# Design review: a helical minibinder against TsaE

The target was the tRNA threonylcarbamoyladenosine biosynthesis protein TsaE from Planctomycetia. All structures and binding outcomes described here came from computation, not measurement.

Target sequence: MATVLELADESDTERLGQRLAAELPAGRVVALIGPLGAGKTRLVQAVCRALGVAEDVTSPTFVLVNEYRSGRMPVFHFDAYRLRDDDEFLELGPEEYFAAGGLTFIEWGDRVQRCLPPGVVTIQIEPLEGDGRRVTINGV

Starting design: QRRRDSRRDRRRRRRRRLERRLRLIAKRLLRLLSEDGDDDGRDEREEEKEELERAYFRLLRRRFRQ

The starting design was a 66-residue minibinder with two helices, rich in arginine and acidic residues. How it sat on TsaE was uncertain, since it could not be placed reliably. Each mutant was made from, and compared with, the best design at that point, called the parent.

## The faces of the binder's two helices

R20Y/A55S scored below the starting design. It exchanged a charge for an aromatic ring on helix 1 and added a hydroxyl on helix 2. The placement remained uncertain, so no contact could explain the decline.

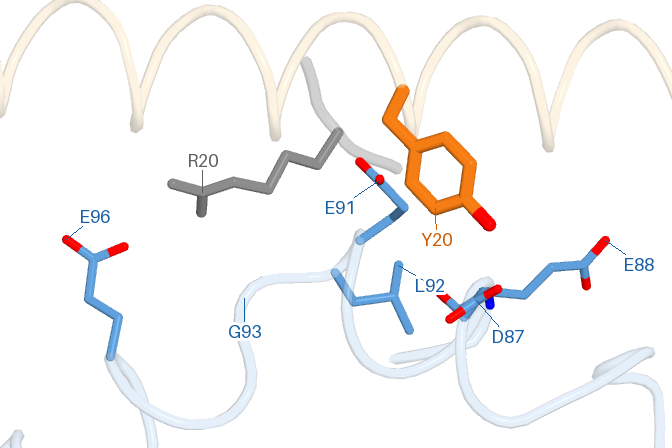
R20Y is shown with target E88, E91, L92 and E96, with the old side chain gray, the new one orange and target residues blue. Throughout, dashed lines are the polar contacts of just the one model drawn; some don't hold up in repeat predictions, and the text doesn't count them.

L24D/L52F was expected to hurt binding. A hydrophobic side chain on helix 1 became a carboxylate, and one on helix 2 became aromatic. Again there was no dependable pose to interpret.

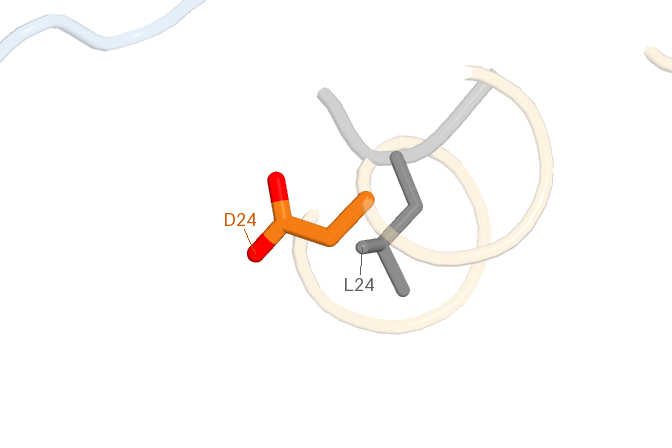
L24D is shown with the old binder laid onto the new pose and no target residue near enough to draw.

L24G/L52F scored about level with the parent and was not kept, although it did settle into a defined position. Binder F52 lay against target F62 and R82, while G24 only grazed target L64. This mutant differed from the previous one only at position 24, so aspartate appeared less suitable there than glycine, perhaps because target E88 and E91 were nearby.

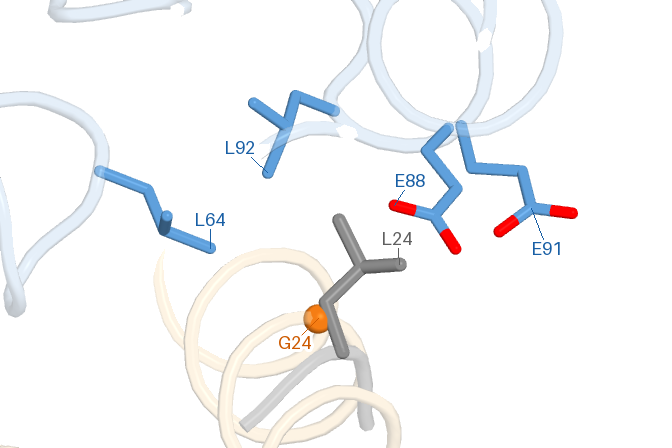
L24G is shown with target L64, E88, E91 and L92.

R23V/A55G scored below the parent. Valine and glycine both favor helices less than the residues they replaced, which may have mattered, but no reliable interface emerged to support that reading.

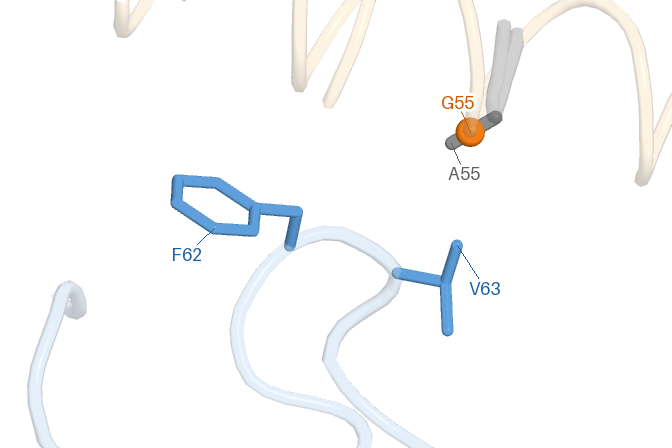
A55G is shown with target F62 and V63.

R20E/K27R was also expected to hurt. It reversed one charge on helix 1 and preserved another. Added negative charge might suit an acidic target surface poorly, though the unresolved placement left this a guess.

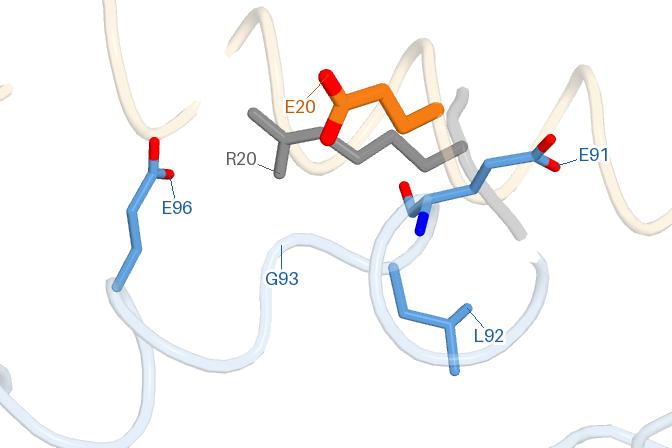
R20E is shown with target E91, L92, G93 and E96.

I25Y/A55W made little predicted difference. A large aromatic side chain on each helix was not enough to define a pose, and the starting design remained the parent.

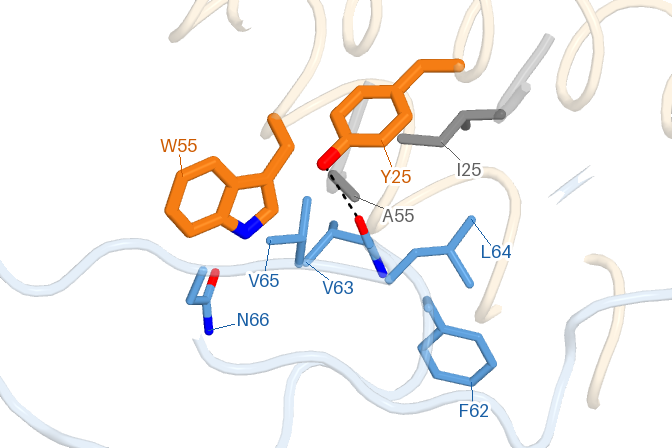
I25Y and A55W are shown with the target stretch from F62 to N66.

L24I/I25Y scored above the parent and replaced it. The previously unplaced binder now rested I24 against target E91 and L92, while Y25 lay on target V63 and hydrogen-bonded to its backbone. Isoleucine branches closer to the backbone than leucine, a shape that may have fitted this patch better. The tyrosine had brought no gain alongside A55W, but neither edit was tested alone, so the credit belonged to the pair.

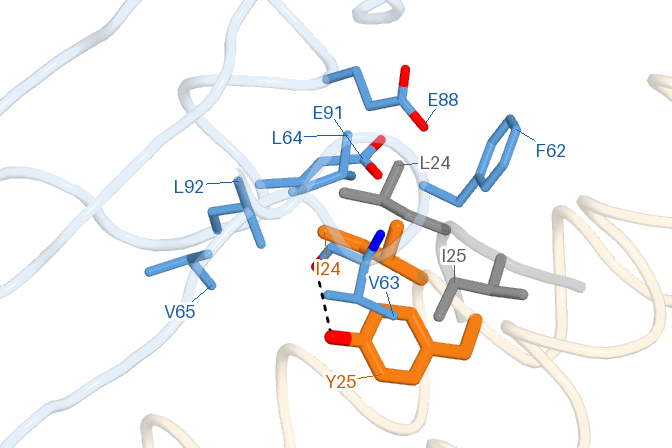
L24I and I25Y are shown with target F62 to V65, E88, E91 and L92.

## The binder's periphery and the target's F62–V65 stretch

Q1D/E46D scored about the same as the new parent and was set aside. Neither binder position made lasting contact with the target before or after, consistent with the neutral result.

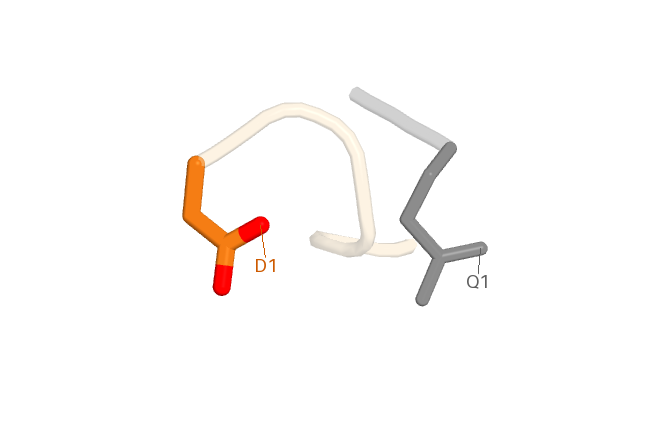
Q1D is shown with the old binder laid onto the new pose and no target residue within drawing range.

Y25I/L52F was expected to help and became the parent. Restoring isoleucine at binder position 25 gave up the hydrogen bond to target V63 in exchange for packing on target L64. Where binder L52 had only brushed target F62, F52 pressed against both F62 and R82. Its broad ring plausibly suited an aromatic neighbor and the long side chain of an arginine.

Other contacts shifted too. Binder R17 took over from R16 in a salt bridge to target E96, binder R21 hydrogen-bonded to the target V63 backbone, and I24 reached target L64. Binder R20 and R28 lost their packing on target G93 and L64, respectively. This design amounted to the start plus L24I/L52F, which allowed a clean comparison with earlier mutants: with F52 present, position 24 favored isoleucine over glycine, and glycine over aspartate.

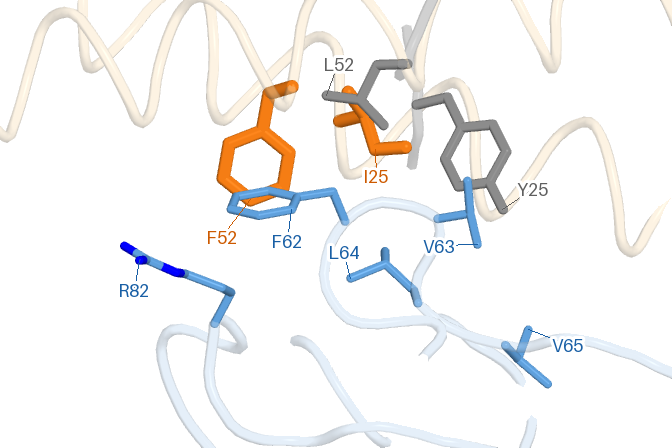
Y25I and L52F are shown with target F62 to V65 and R82.

R13L/R21Q scored above that parent, and both edits were carried forward. Binder R13 had scarcely reached target E96, whereas L13 packed against it. Binder Q21 did what the arginine had done, hydrogen-bonding to the backbone of target V63 and V65 and resting on V65. A neutral amide can satisfy exposed backbone groups without bringing a charge into the interface, which may have been an advantage. Elsewhere, binder R62 gained a hydrogen bond to target N66, and binder R17 stopped packing on target E96. The contributions of the two edits could not be separated.

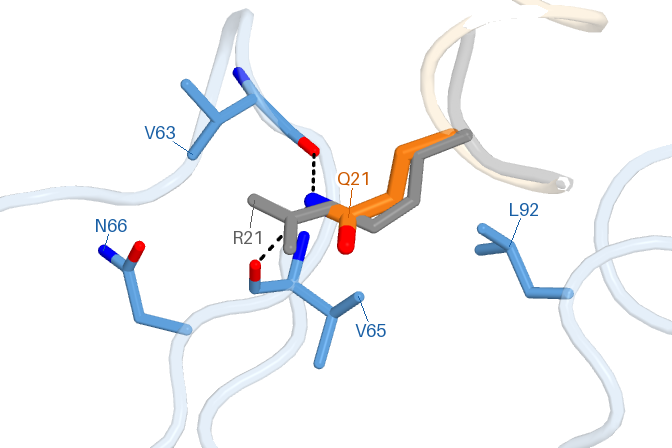
R21Q is shown with target V63, V65, N66 and L92.

R7P/E51M left the prediction essentially unchanged and was not retained. Binder position 7 had no persistent target contact as either residue, and M51 leaned on target F62 as E51 had. A more hydrophobic side chain there brought no evident benefit.

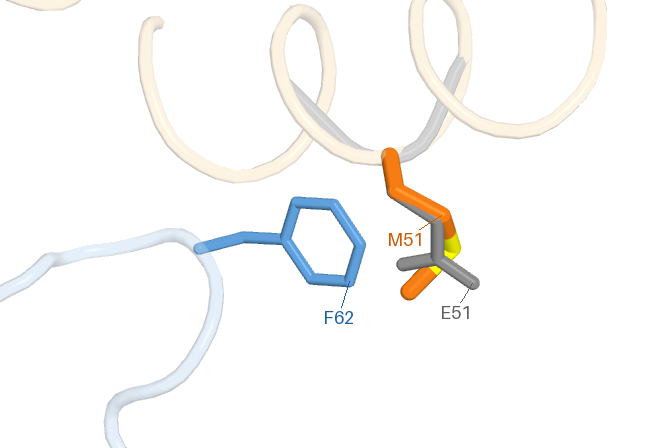
E51M is shown with target F62.

## Around the target's R82 loop and acidic helix

R28I/L59V scored on a par with the parent, which stayed in place. Binder R28 had hydrogen-bonded to the backbone of target R82 and formed a salt bridge with target E88. I28 instead packed against target L64 and R82, while binder R31 picked up both polar interactions. That handover to an arginine one helical turn away probably cushioned the change. On helix 2, the smaller V59 preserved the leucine's contact with target V63.

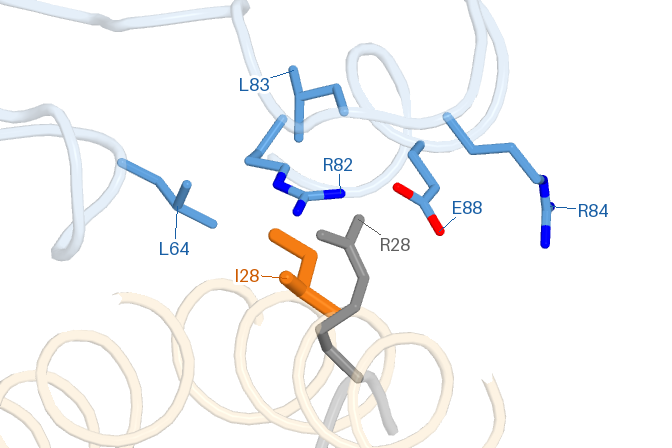
R28I is shown with target L64, R82, L83, R84 and E88.

Q21R/E48D was expected to hurt and was dropped. The edited residues themselves explained little: binder R21 kept the backbone hydrogen bonds to target V63 and V65, and D48 kept the salt bridge to target R82 while also touching target F62. However, binder L59 lost its contact with target V63, and binder R62 lost its hydrogen bond to target N66. A longer residue at 21 or a shorter one at 48 may have shifted helix 2, at a cost that a new salt bridge between binder R23 and target E91 did not repay.

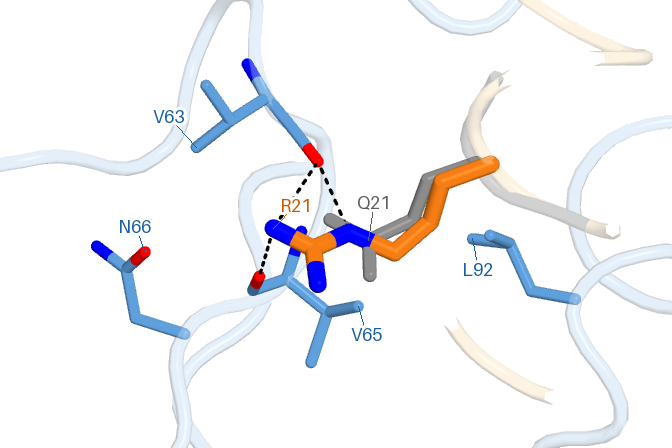
Q21R is shown with target V63, V65, N66 and L92.

E50R/E51M was expected neither to help nor to hurt, so the parent stood. Binder position 50 had no stable target contact with either charge. Methionine at 51 again reproduced the glutamate's packing on target F62, reinforcing the impression that either side chain could serve.

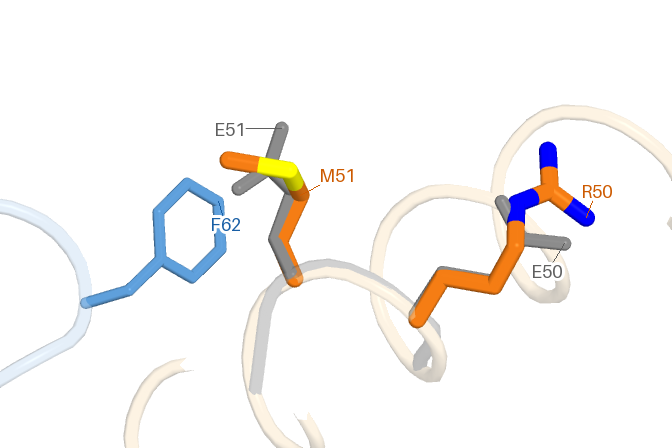
E50R and E51M are shown with target F62.

R31Y/E48Y scored far below the parent. Binder R31 had been close to the like charge of target R84, while E48 had lain along target R82 and formed a salt bridge with it. With both tyrosines present, the binder could no longer be placed reliably. Losing that salt bridge or adding two bulky rings may have outweighed any relief from repulsion.

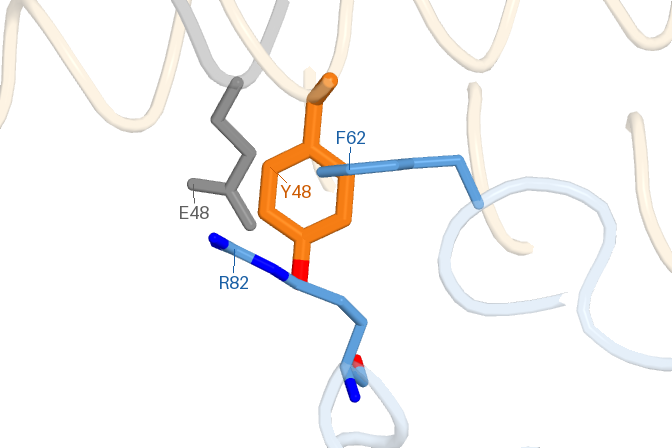
E48Y is shown with target F62 and R82, with the mutant laid onto the parent's pose.

R17F/E48H was expected to hurt binding greatly and was likewise discarded. Binder R17 had formed salt bridges with target E67 and E96 and rested on Y97, despite the nearby positive charge of target R69. F17 packed on target E96 and Y97 but could not pair with either acid. Binder H48 touched target F62 and R82, with a hydrogen bond to R82 replacing the salt bridge.

Binder F52 also lost contact with target R82, and binder R62 lost its bond to target N66. Binder R20 gained packing on target G93, while R14 came against the like-charged target R69. The loss of charge pairing on both helices was a likely cause of the decline, though neither edit was isolated.

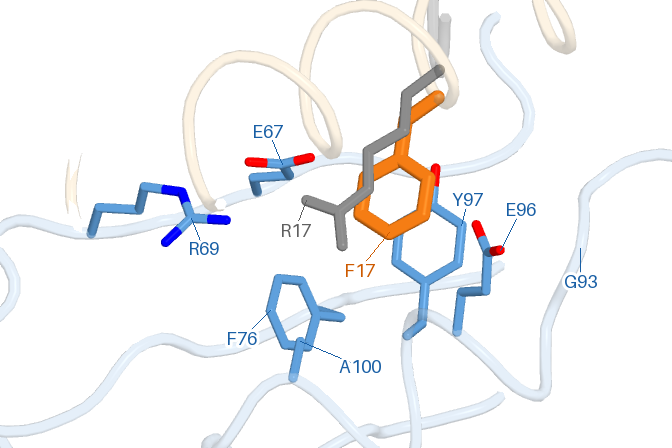
R17F is shown with target E67, R69, F76, E96 and Y97.

## The interface as a whole

The best design was the parent established by R13L/R21Q, which differed from the start by R13L/R21Q/L24I/L52F. It scored far above the starting design, and its interface was predicted with confidence.

Final design: QRRRDSRRDRRRLRRRRLERQLRIIAKRLLRLLSEDGDDDGRDEREEEKEEFERAYFRLLRRRFRQ

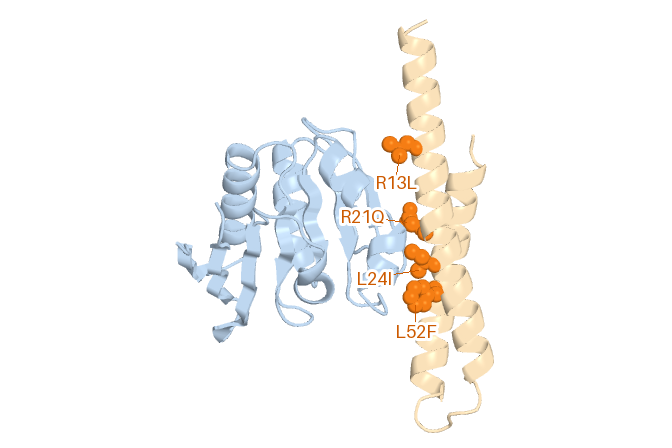
The final complex is shown with the target pale blue, the binder pale orange and side chains that differ from the start as orange spheres.

The predictions favored a hydrophobic center bordered by complementary charges. The clearest preference was for isoleucine at binder position 24, against target L64, E88, E91 and L92. Phenylalanine at 52 covered target F62 and R82, glutamine at 21 bonded to the target backbone at V63 and V65, and leucine at 13 rested on target E96, though each of these three arrived with a partner edit. Binder E51, A55 and L59 completed the packing around target F62 and V63, and binder R62 reached target N66.

Around that center, the favored design presented positive side chains on helix 1: R17 to target E67 and E96, R20 to E96, K27 to E91 and R28 to E88. Helix 2 answered target R82 with glutamate at 48.

The predictions argued against aspartate at binder position 24 and for caution in replacing R17, R20 or E48. Every mutant that changed one of those three scored lower, although each also carried a second edit. Binder positions 1, 7, 46, 50 and 51 appeared tolerant of the edits tried, as did 28 and 59 when R31 could step in, but none offered a predicted gain.